Client: The target is a putative nucleic acid-binding protein from bacteria, and the chain shown may be one domain of it. Its sequence is: MSKVFLDTNIFIYLIEDRGVNGRRAAELLDRMTERRDSVYTSTLTLGEVLTLPLQKEDVKLADQYERILTSPGVHLLDFDRVAARIYARVRLDKGIKAPDAMQLSIAAAAQCDLFVTNDDRLSRKIVPGIHFVSGLERVPL
The starting binder is a nanobody with this sequence: QVQLQESGGGLVQAGGSLRLSCAASGSILFLARGGWYRQAPGKQREFVAISGLSSTDYAGSVKGRFTISRDNAKNTVYLQMNSLEPEDTAVYYCNVRFLENSYWGQGTQVTVSA

Predicted starting complex, target first:
């Protein structure tokens, strides 16, 4: 049983992608259910998934993302004071941009074991407070 | 809280067909596994079929006769039951599994007469 933080793109793949990334995201969720893992994400994820639907005035898709991310069993986390202190340390790595640093620091503050992202540059980073940062194809579950 | 409502049960003659539906509240099926179990009188609840996000599985006794499907946008799981036999008579329960959580419906009766 692990605490797994899912980055923004993972939810987009689950909802919108019929290709390999969509299939890998679906496989991850099935494995997590078999293992009784916990799903974590952030209110920043919510904001990011809503941006394009709002630009396109796609109310149905926006409502769908909102309901999915607020589903029972999804831990939707805020950027709090603990995360803010971790954020400052994460930003010492100049290769980690501010939105990614927010996500990573929220995951670290919640003591997540795994951070799943499809950003290859992040999946190779060592982040204090997170055991593994992993891409979809290499998730150690 | 996730609520499940089964429908589509009833009385049918052997060789007939029924289609069960399970409507879940919210949008949980985008993240969850949906499935069916059944319980005959005097027996323990047994697995029938499961629709995961990436794969499906069936009990051996129903393979080739039953087909599970899902519509995530409608948050609904279906069980198409063909070539029904009297041994399929049971209360059929919908189950939704999401991570550490498991949700159950109230069940729908399926009765197959000879």
């Amino acid at each position: 049983m692990s605490k797994v933080f899912l980055d923004t793109n993972i939810f987009i793949y689950l909802i919108e992608d019929r290709g390999v990334n969509g299939r890998r995201a679906a496989e991850l969720l099935d494995r997590m259910t078999e293992r009784r893992d916990s799903v974590y994400t952030s209110t920043l994820t919510l904001g990011e998934v809503l941006t394009l639907p709002l630009q396109k005035e796609d109310v149905k898709l926006a409502d769908q993302y909102e309901r999915i991310l607020t589903s029972p069993g999804v831990h939707l986390l805020d950027f709090d004071r603990v995360a803010a202190r971790i954020y400052a340390r994460v930003r010492l790595d100049k290769g980690i941009k501010a939105p990614d640093a927010m996500q990573l620091s929220i995951a670290a503050a919640a003591q997540c074991d795994l951070f799943v992202t499809n950003d290859d540059r992040l999946s190779r980073k060592i982040v204090p407070g997170i055991h593994f940062v992993s891409g979809l194809e290499r998730v150690p579950l | 809280q996730v609520q499940l409502q089964e429908s589509g049960g009833g009385l049918v003659q052997a060789g007939g067909s029924l289609r069960l539906s399970c409507a879940a509240s919210g949008s949980i099926l985008f993240l969850a596994r949906g499935g069916w179990y059944r319980q005959a009188p005097g027996k323990q609840r047994e697995f029938v079929a499961i629709s995961g996000l990436s794969s499906t599985d069936y009990a051996g006794s129903v393979k080739g006769r039953f087909t599970i499907s899902r519509d995530n946008a409608k948050n609904t799981v279906y069980l198409q039951m063909n070539s029904l036999e009297p041994e399929d008579t049971a209360v059929y329960y919908c189950n939704v599994r999401f991570l550490e959580n498991s949700y159950w419906g109230q069940g729908t009766q399926v009765t197959v007469s000879a």
Where do the two meet?

Consultant: Numbering here runs sequentially along each chain. The nanobody's CDR2 sits against a target helix: binder Leu53 packs on Ala26, Leu29 and Asp30, and binder Ser54 hydrogen-bonds to Asp30. In CDR1, binder Phe30 and Leu31 reach Ile15 and Ile68 on neighboring helices, while binder Arg33 forms a salt bridge with target Glu34. In CDR3, binder Phe98 covers Pro72, Gly73 and Val74, and binder Leu99 packs among Met32, Asp37, Ser38 and Val39. Both the structures and the binding effects discussed here are computed estimates, and no experiment has tested them.

Client: Is the F98G + E100I mutant worth pursuing for binding?

Consultant: No, it is predicted to bind far worse, so the starting design remains the parent. In the parent, Phe98 packs on target Pro72, Gly73 and Val74, and Glu100 only grazes Arg36, Asp37 and Ser38. The model cannot place either new side chain reliably. Glycine has no side chain to replace the aromatic ring, which probably hurts, but the pair doesn't separate that from the swap of charged Glu100 for greasy isoleucine.

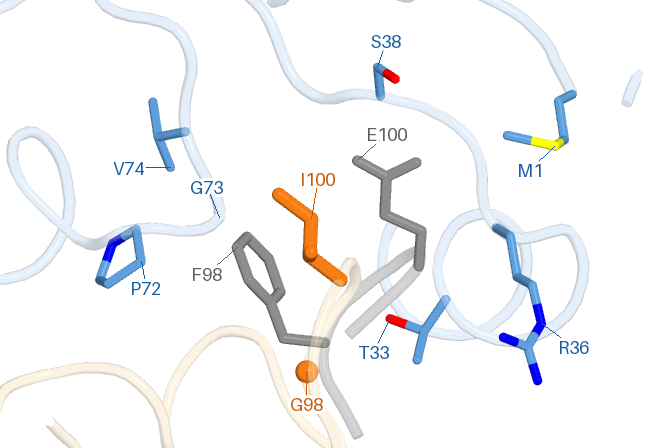
F98G + E100I in CDR3, with the old side chains in gray, the new ones in orange and target residues including Arg36, Ser38, Pro72 and Val74 in blue. These views use one predicted model apiece and draw its polar contacts as dashes; the text counts only contacts that most of the models share.

Client: Is the F98V + L99P mutant going to bind the target worse?

Consultant: No, about equally, by prediction; the parent is unchanged. Val98 keeps only light contact with target Thr33 and Gly73. Pro99 still packs on Met32 and Val39 and now on Thr33, but the backbone hydrogen bond from position 99 to Thr33 is gone. Neighboring Glu100 picks up a hydrogen bond to target His75 and packs on Ser38, which may offset the losses.

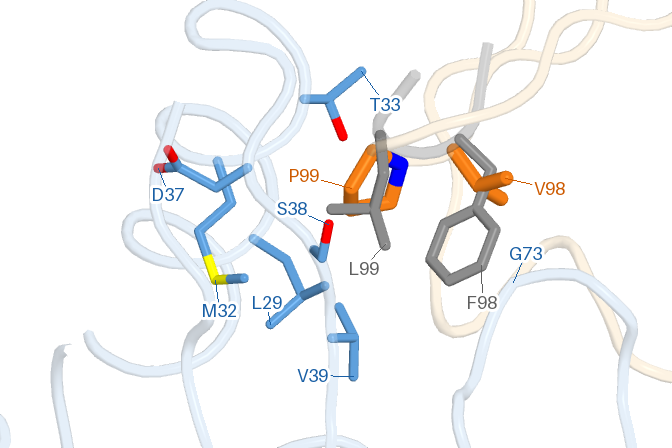
F98V + L99P in CDR3, beside target Met32, Thr33, Val39 and Gly73.

Client: Is the S27V + R97G mutant predicted to bind the target more strongly?

Consultant: Yes, it appears to bind more strongly, and it becomes the new parent. In CDR1, Ser27 gives up a hydrogen bond to target Arg67, and Val27 makes no steady contact, yet neighboring Ile28 now packs on Arg67 and Ile68. In CDR3, Arg97 had packed on target Thr33 while sitting near Arg36, a like charge; Gly97 merely brushes Thr33. Contacts are both won and lost, so they don't clearly explain the gain, and neither mutation can be credited alone.

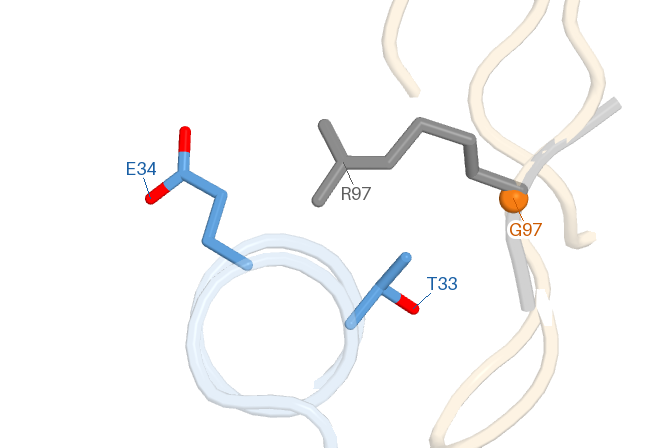
The R97G mutation in CDR3, beside target Thr33 and Glu34.

Client: Had the designers chosen S54T + S55Y, both in CDR2, would the binder have held onto the target more firmly?

Consultant: Yes, more firmly, according to the prediction, and this mutant becomes the parent. Thr54 keeps the hydrogen bonds that Ser54 makes to target Asp30 and the packing on Glu27, and adds packing on Ala26. Tyr55 packs on Asp30, where Ser55 had little contact. Binder Arg33 loses its contacts with Asp30 and its packing on Glu34. The larger side chains probably cover more of the helix, though the two mutations aren't separated.

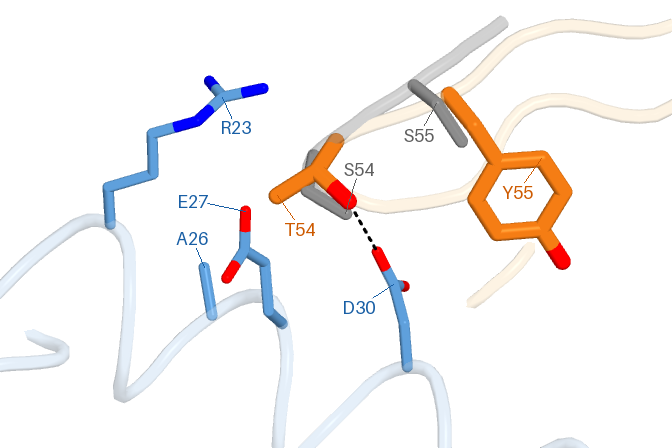
S54T + S55Y in CDR2, beside target Ala26, Glu27 and Asp30.

Client: Is the A32M + E100P mutant worth pursuing for binding?

Consultant: No, it is expected to bind far worse, and the parent stays. Residue 32 in CDR1 has no steady target contact before or after. In the parent, Glu100 in CDR3 is well anchored: its backbone hydrogen-bonds to target Arg36 and Asp37, and its side chain reaches Ser38 and His75. Pro100 holds none of this. Proline lacks the backbone N–H that other residues offer, a likely part of the problem, although A32M isn't ruled out.

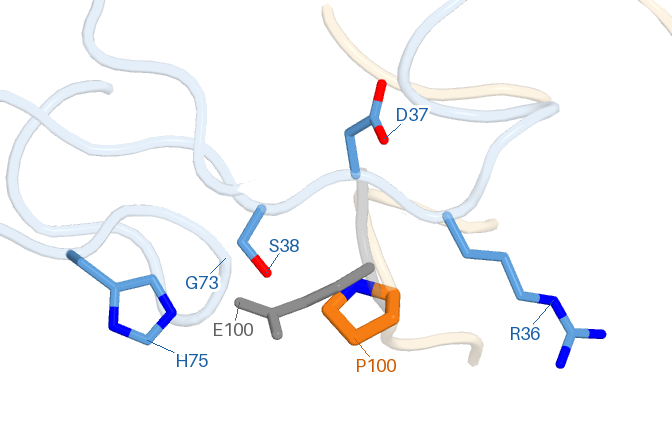
The E100P mutation in CDR3, beside target Arg36, Asp37, Ser38 and His75.

Client: Is the L53I + G97R mutant going to bind the target worse?

Consultant: No, about equally, the model suggests, so the parent is kept. Ile53 in CDR2 repeats everything Leu53 does: packing on target Ala26, Leu29 and Asp30, plus the backbone hydrogen bond to Asp30. That fits two greasy side chains of the same size. Arg97 in CDR3 hydrogen-bonds to the backbone of target Thr33, but it also sits against Arg36, which carries the same charge.

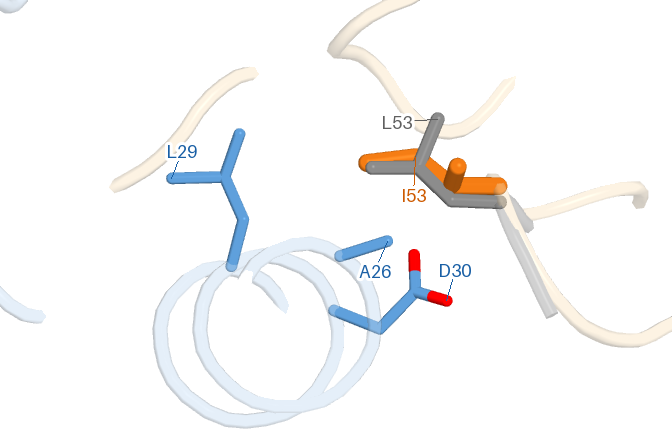
The L53I mutation in CDR2, beside target Ala26, Leu29 and Asp30.

Client: Is the G34A + S102E mutant predicted to bind the target more strongly?

Consultant: No, it appears comparable, and the parent stands. Residue 34 in CDR1 has no steady target contact either way. In CDR3, Ser102 barely meets target Arg36, whereas Glu102 forms a salt bridge with it, as opposite charges should. Binder Phe30 loses its packing on target Gln64 and Ile68. The salt bridge may bring little net benefit because both charges must give up water to form it.

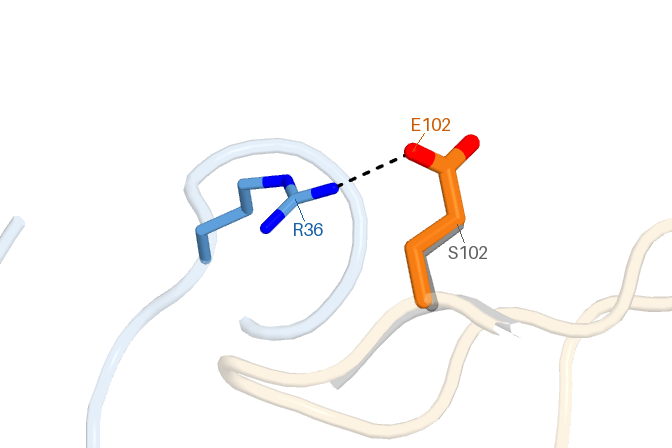
The S102E mutation in CDR3, beside target Arg36.

Client: Had the designers chosen L31V + N101Y, would the binder have held onto the target more firmly?

Consultant: No, about as firmly as before, by prediction; the parent doesn't change. Leu31 in CDR1 packs on target Leu29 and Ile68; Val31 keeps both and adds Leu14. In CDR3, Asn101 has only slight contact with the target, while Tyr101 packs on Pro72 and Gly73. Phe30 again loses Gln64 and Ile68. Valine is still greasy, which probably explains why it is tolerated among these target side chains.

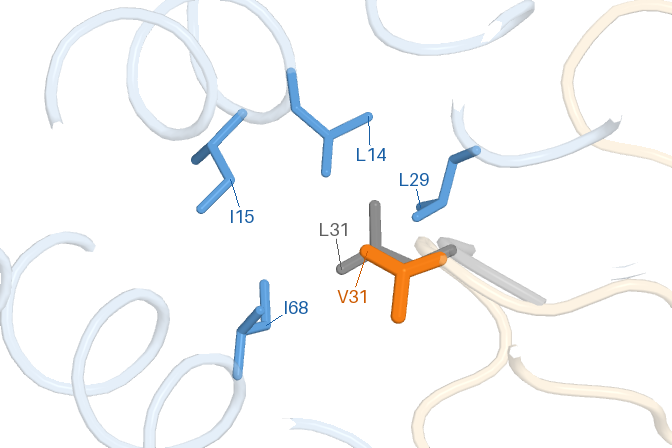
The L31V mutation in CDR1, beside target Leu14, Ile15, Leu29 and Ile68.

Client: Is the L53F + G97W mutant worth pursuing for binding?

Consultant: No, it is predicted to bind far worse, so the parent is retained. Phe53 still packs on target Ala26 and Asp30 and adds Arg23 and Glu27, but it loses Leu29 and the backbone hydrogen bond to Asp30. Trp97 gains packing on Thr33, Glu34 and Arg36, yet Phe30 loses Ile15, Gln64 and Ile68. The bulky aromatic rings probably disturb the fit; which one does more harm is unresolved.

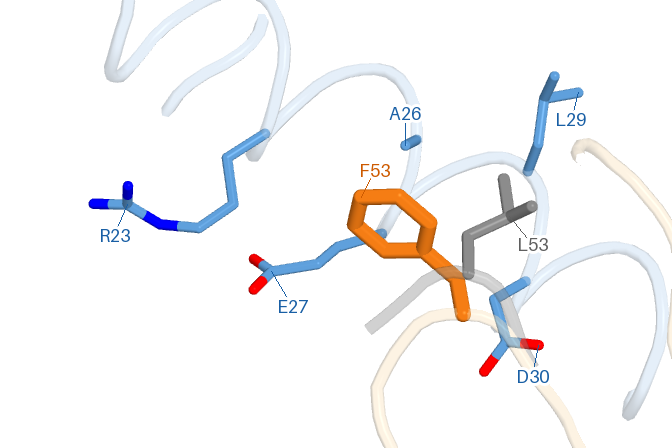
The L53F mutation in CDR2, beside target Arg23, Ala26, Leu29 and Asp30.

Client: Is the L31W + F98Y mutant going to bind the target worse?

Consultant: Yes, far worse, by prediction, and the parent is unchanged. Yet Trp31 gains contacts: it packs on target Phe11, Leu29, Val39, Ile68 and Val74 and hydrogen-bonds to Ser71 and to the backbone of Ile68. Tyr98 hydrogen-bonds to the backbone of Pro72 and still packs on that residue, but it loses Val74. Leu99 also loses Leu29 and Met32. These contacts don't account for so large a drop, and the pair leaves the culprit open.

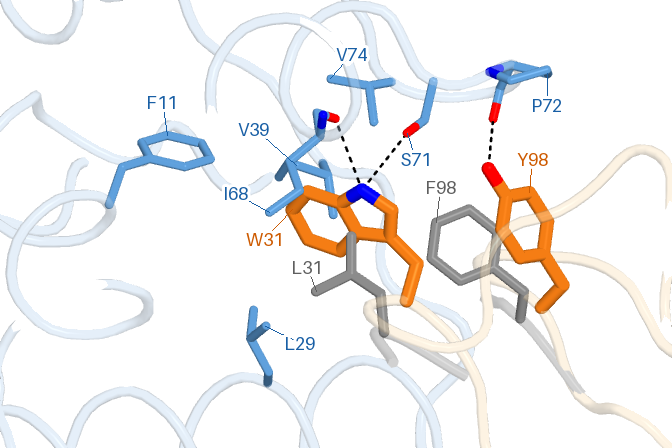
L31W + F98Y, with the old binder laid onto the new pose, beside target Phe11, Leu29, Ile68, Ser71 and Pro72.

Client: Is the L53I + E100A mutant predicted to bind the target more strongly?

Consultant: No, it appears comparable, and the parent carries on. Ile53 again matches Leu53 contact for contact. Ala100 loses the Glu100 side chain's hydrogen bonds to target Ser38 and His75 but keeps the backbone hydrogen bonds to Arg36 and Asp37. Those backbone bonds may therefore matter more here than the acidic group.

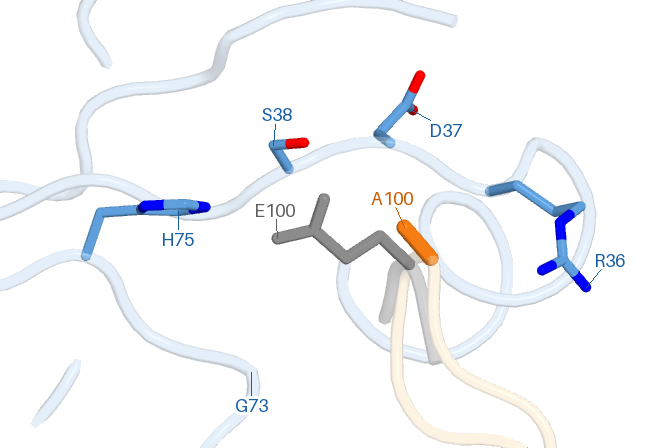
The E100A mutation in CDR3, beside target Arg36, Asp37, Ser38 and His75.

Client: Had the designers chosen Y55N + L99A, would the binder have held onto the target more firmly?

Consultant: No, about as firmly as before, the model indicates, so the parent remains. Asn55 in CDR2 only touches target Asp30, where Tyr55 packs. Ala99 in CDR3 loses Leu29 and Met32 but keeps Val39 and the backbone hydrogen bond to Thr33. Elsewhere, binder Arg33 regains a salt bridge with Asp30 and Leu31 reaches Leu14, which may compensate for the trimmed side chains.

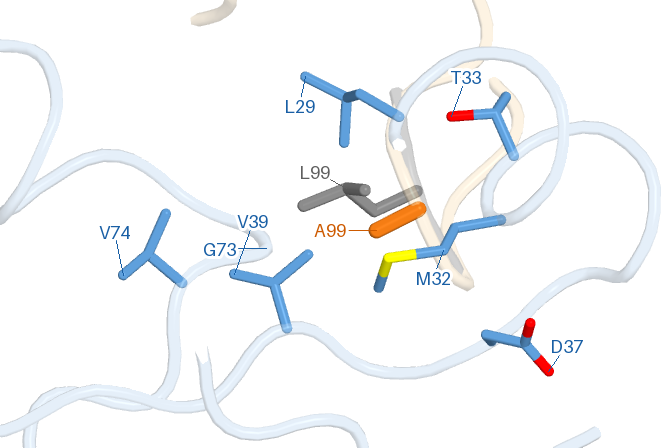
The L99A mutation in CDR3, beside target Leu29, Met32, Thr33 and Val39.

Client: Is the L99H + E100L mutant worth pursuing for binding?

Consultant: No, it is predicted to bind far worse, and the parent holds. Leu99 packs on target Leu29, Met32 and Val39, and Glu100 hydrogen-bonds to Ser38 and His75 as well as through its backbone. In the mutant, neither residue settles into a trustworthy position, so there are no new contacts to interpret. Polar histidine is probably a poor match for that greasy patch, but E100L may contribute just as much.

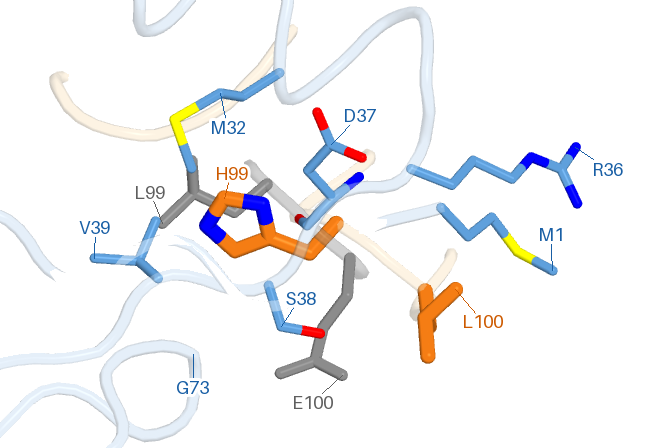
L99H + E100L in CDR3, beside target Met32, Arg36, Asp37, Ser38 and Val39.

Client: Is the L53G + Y55S mutant going to bind the target worse?

Consultant: Yes, far worse, by prediction; the parent stays in place. Gly53 keeps the backbone hydrogen bond to target Asp30 but loses the packing on Ala26 and Leu29. Ser55 barely reaches Asp30, and Thr54 loses Ala26. Arg33 does form a salt bridge with Asp30. The loss of greasy packing on the helix is the likely cause, with the split between the two mutations unknown.

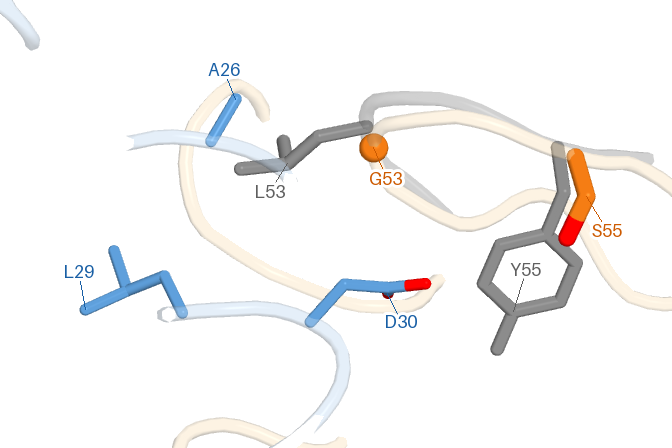
L53G + Y55S in CDR2, beside target Ala26, Leu29 and Asp30.

Client: Is the F98H + E100W mutant predicted to bind the target more strongly?

Consultant: No, it appears to bind far more weakly, and the parent is kept. Phe98 packs on target Pro72 and Val74, and Glu100 is hydrogen-bonded to Arg36, Asp37, Ser38 and His75. The predicted position of both replacements is too uncertain to read contacts from. Bulky, largely greasy tryptophan probably suits those polar partners poorly, but the loss of Phe98 is tangled up with it.

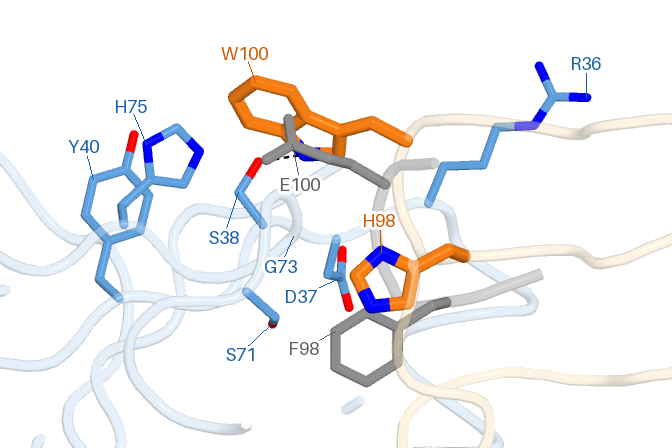
F98H + E100W in CDR3, beside target Arg36, Asp37, Ser38, Ser71 and His75.

Client: Had the designers chosen D57K + L99G, would the binder have held onto the target more firmly?

Consultant: No, about as firmly as before, by prediction, so the parent is not replaced. Residue 57 in CDR2 has no steady target contact as aspartate or lysine. Gly99 loses all the side-chain packing of Leu99 but keeps the backbone hydrogen bond to target Thr33. Phe98 now packs on Val39 and Leu31 on Leu14, which may make up for the missing side chain.

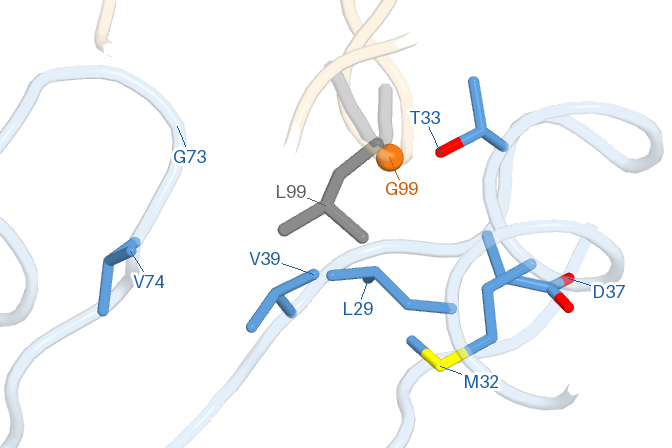
The L99G mutation in CDR3, beside target Leu29, Met32, Thr33 and Val39.

Client: Which design comes out on top overall?

Consultant: The parent carrying S27V + R97G + S54T + S55Y. It is predicted to bind far better than the starting design, with a confidently modeled interface. Its sequence is: QVQLQESGGGLVQAGGSLRLSCAASGVILFLARGGWYRQAPGKQREFVAISGLTYTDYAGSVKGRFTISRDNAKNTVYLQMNSLEPEDTAVYYCNVGFLENSYWGQGTQVTVSA

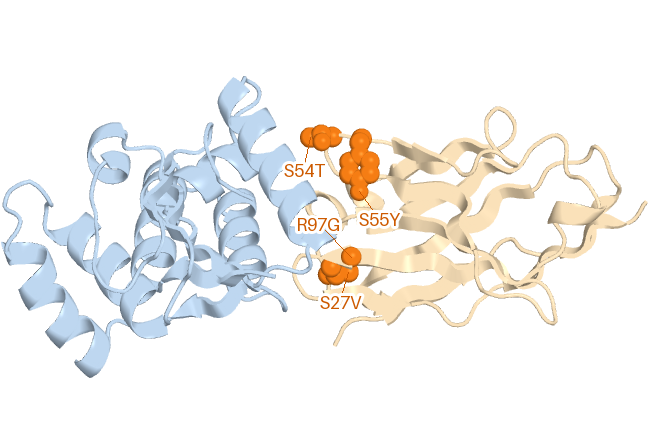
The whole final complex, with the target in pale blue, the binder in pale orange and the side chains that differ from the start as orange spheres.

Client: So what does this target want from a binder?

Consultant: The predictions favor a greasy, medium-sized side chain at binder position 53, against target Ala26 and Leu29. Leucine and isoleucine serve equally, while phenylalanine and glycine each appear in a much weaker mutant. Next to it, Thr54 hydrogen-bonds to Asp30. Tyr55 adds packing there, but asparagine is tolerated alongside L99A, so the tyrosine isn't clearly essential.

In CDR1, position 31 accepts leucine or valine near Leu29 and Ile68; tryptophan appears only in a failing pair. Phe30 and Arg33 also touch the target but are never mutated, so their importance is untested.

In CDR3, phenylalanine is the safest choice at 98, over Pro72 and Val74. Glycine, tyrosine and histidine all occur in much weaker pairs, though valine with L99P held level in the starting design. Position 99 tolerates alanine or glycine, both of which keep the backbone hydrogen bond to Thr33; histidine is a risk. Position 100 favors glutamate or alanine, which keep the backbone bonds to Arg36 and Asp37. Proline and the bulky greasy residues isoleucine, leucine and tryptophan are best avoided, though each was tested only with a partner.

At 97, glycine and arginine rank alike in the later parent, the arginine alongside L53I, so the benefit of S27V + R97G can't be pinned on removing the charge. Tryptophan there is doubtful. Finally, extra contacts alone are a poor guide: L31W gains many in a mutant predicted to be far weaker.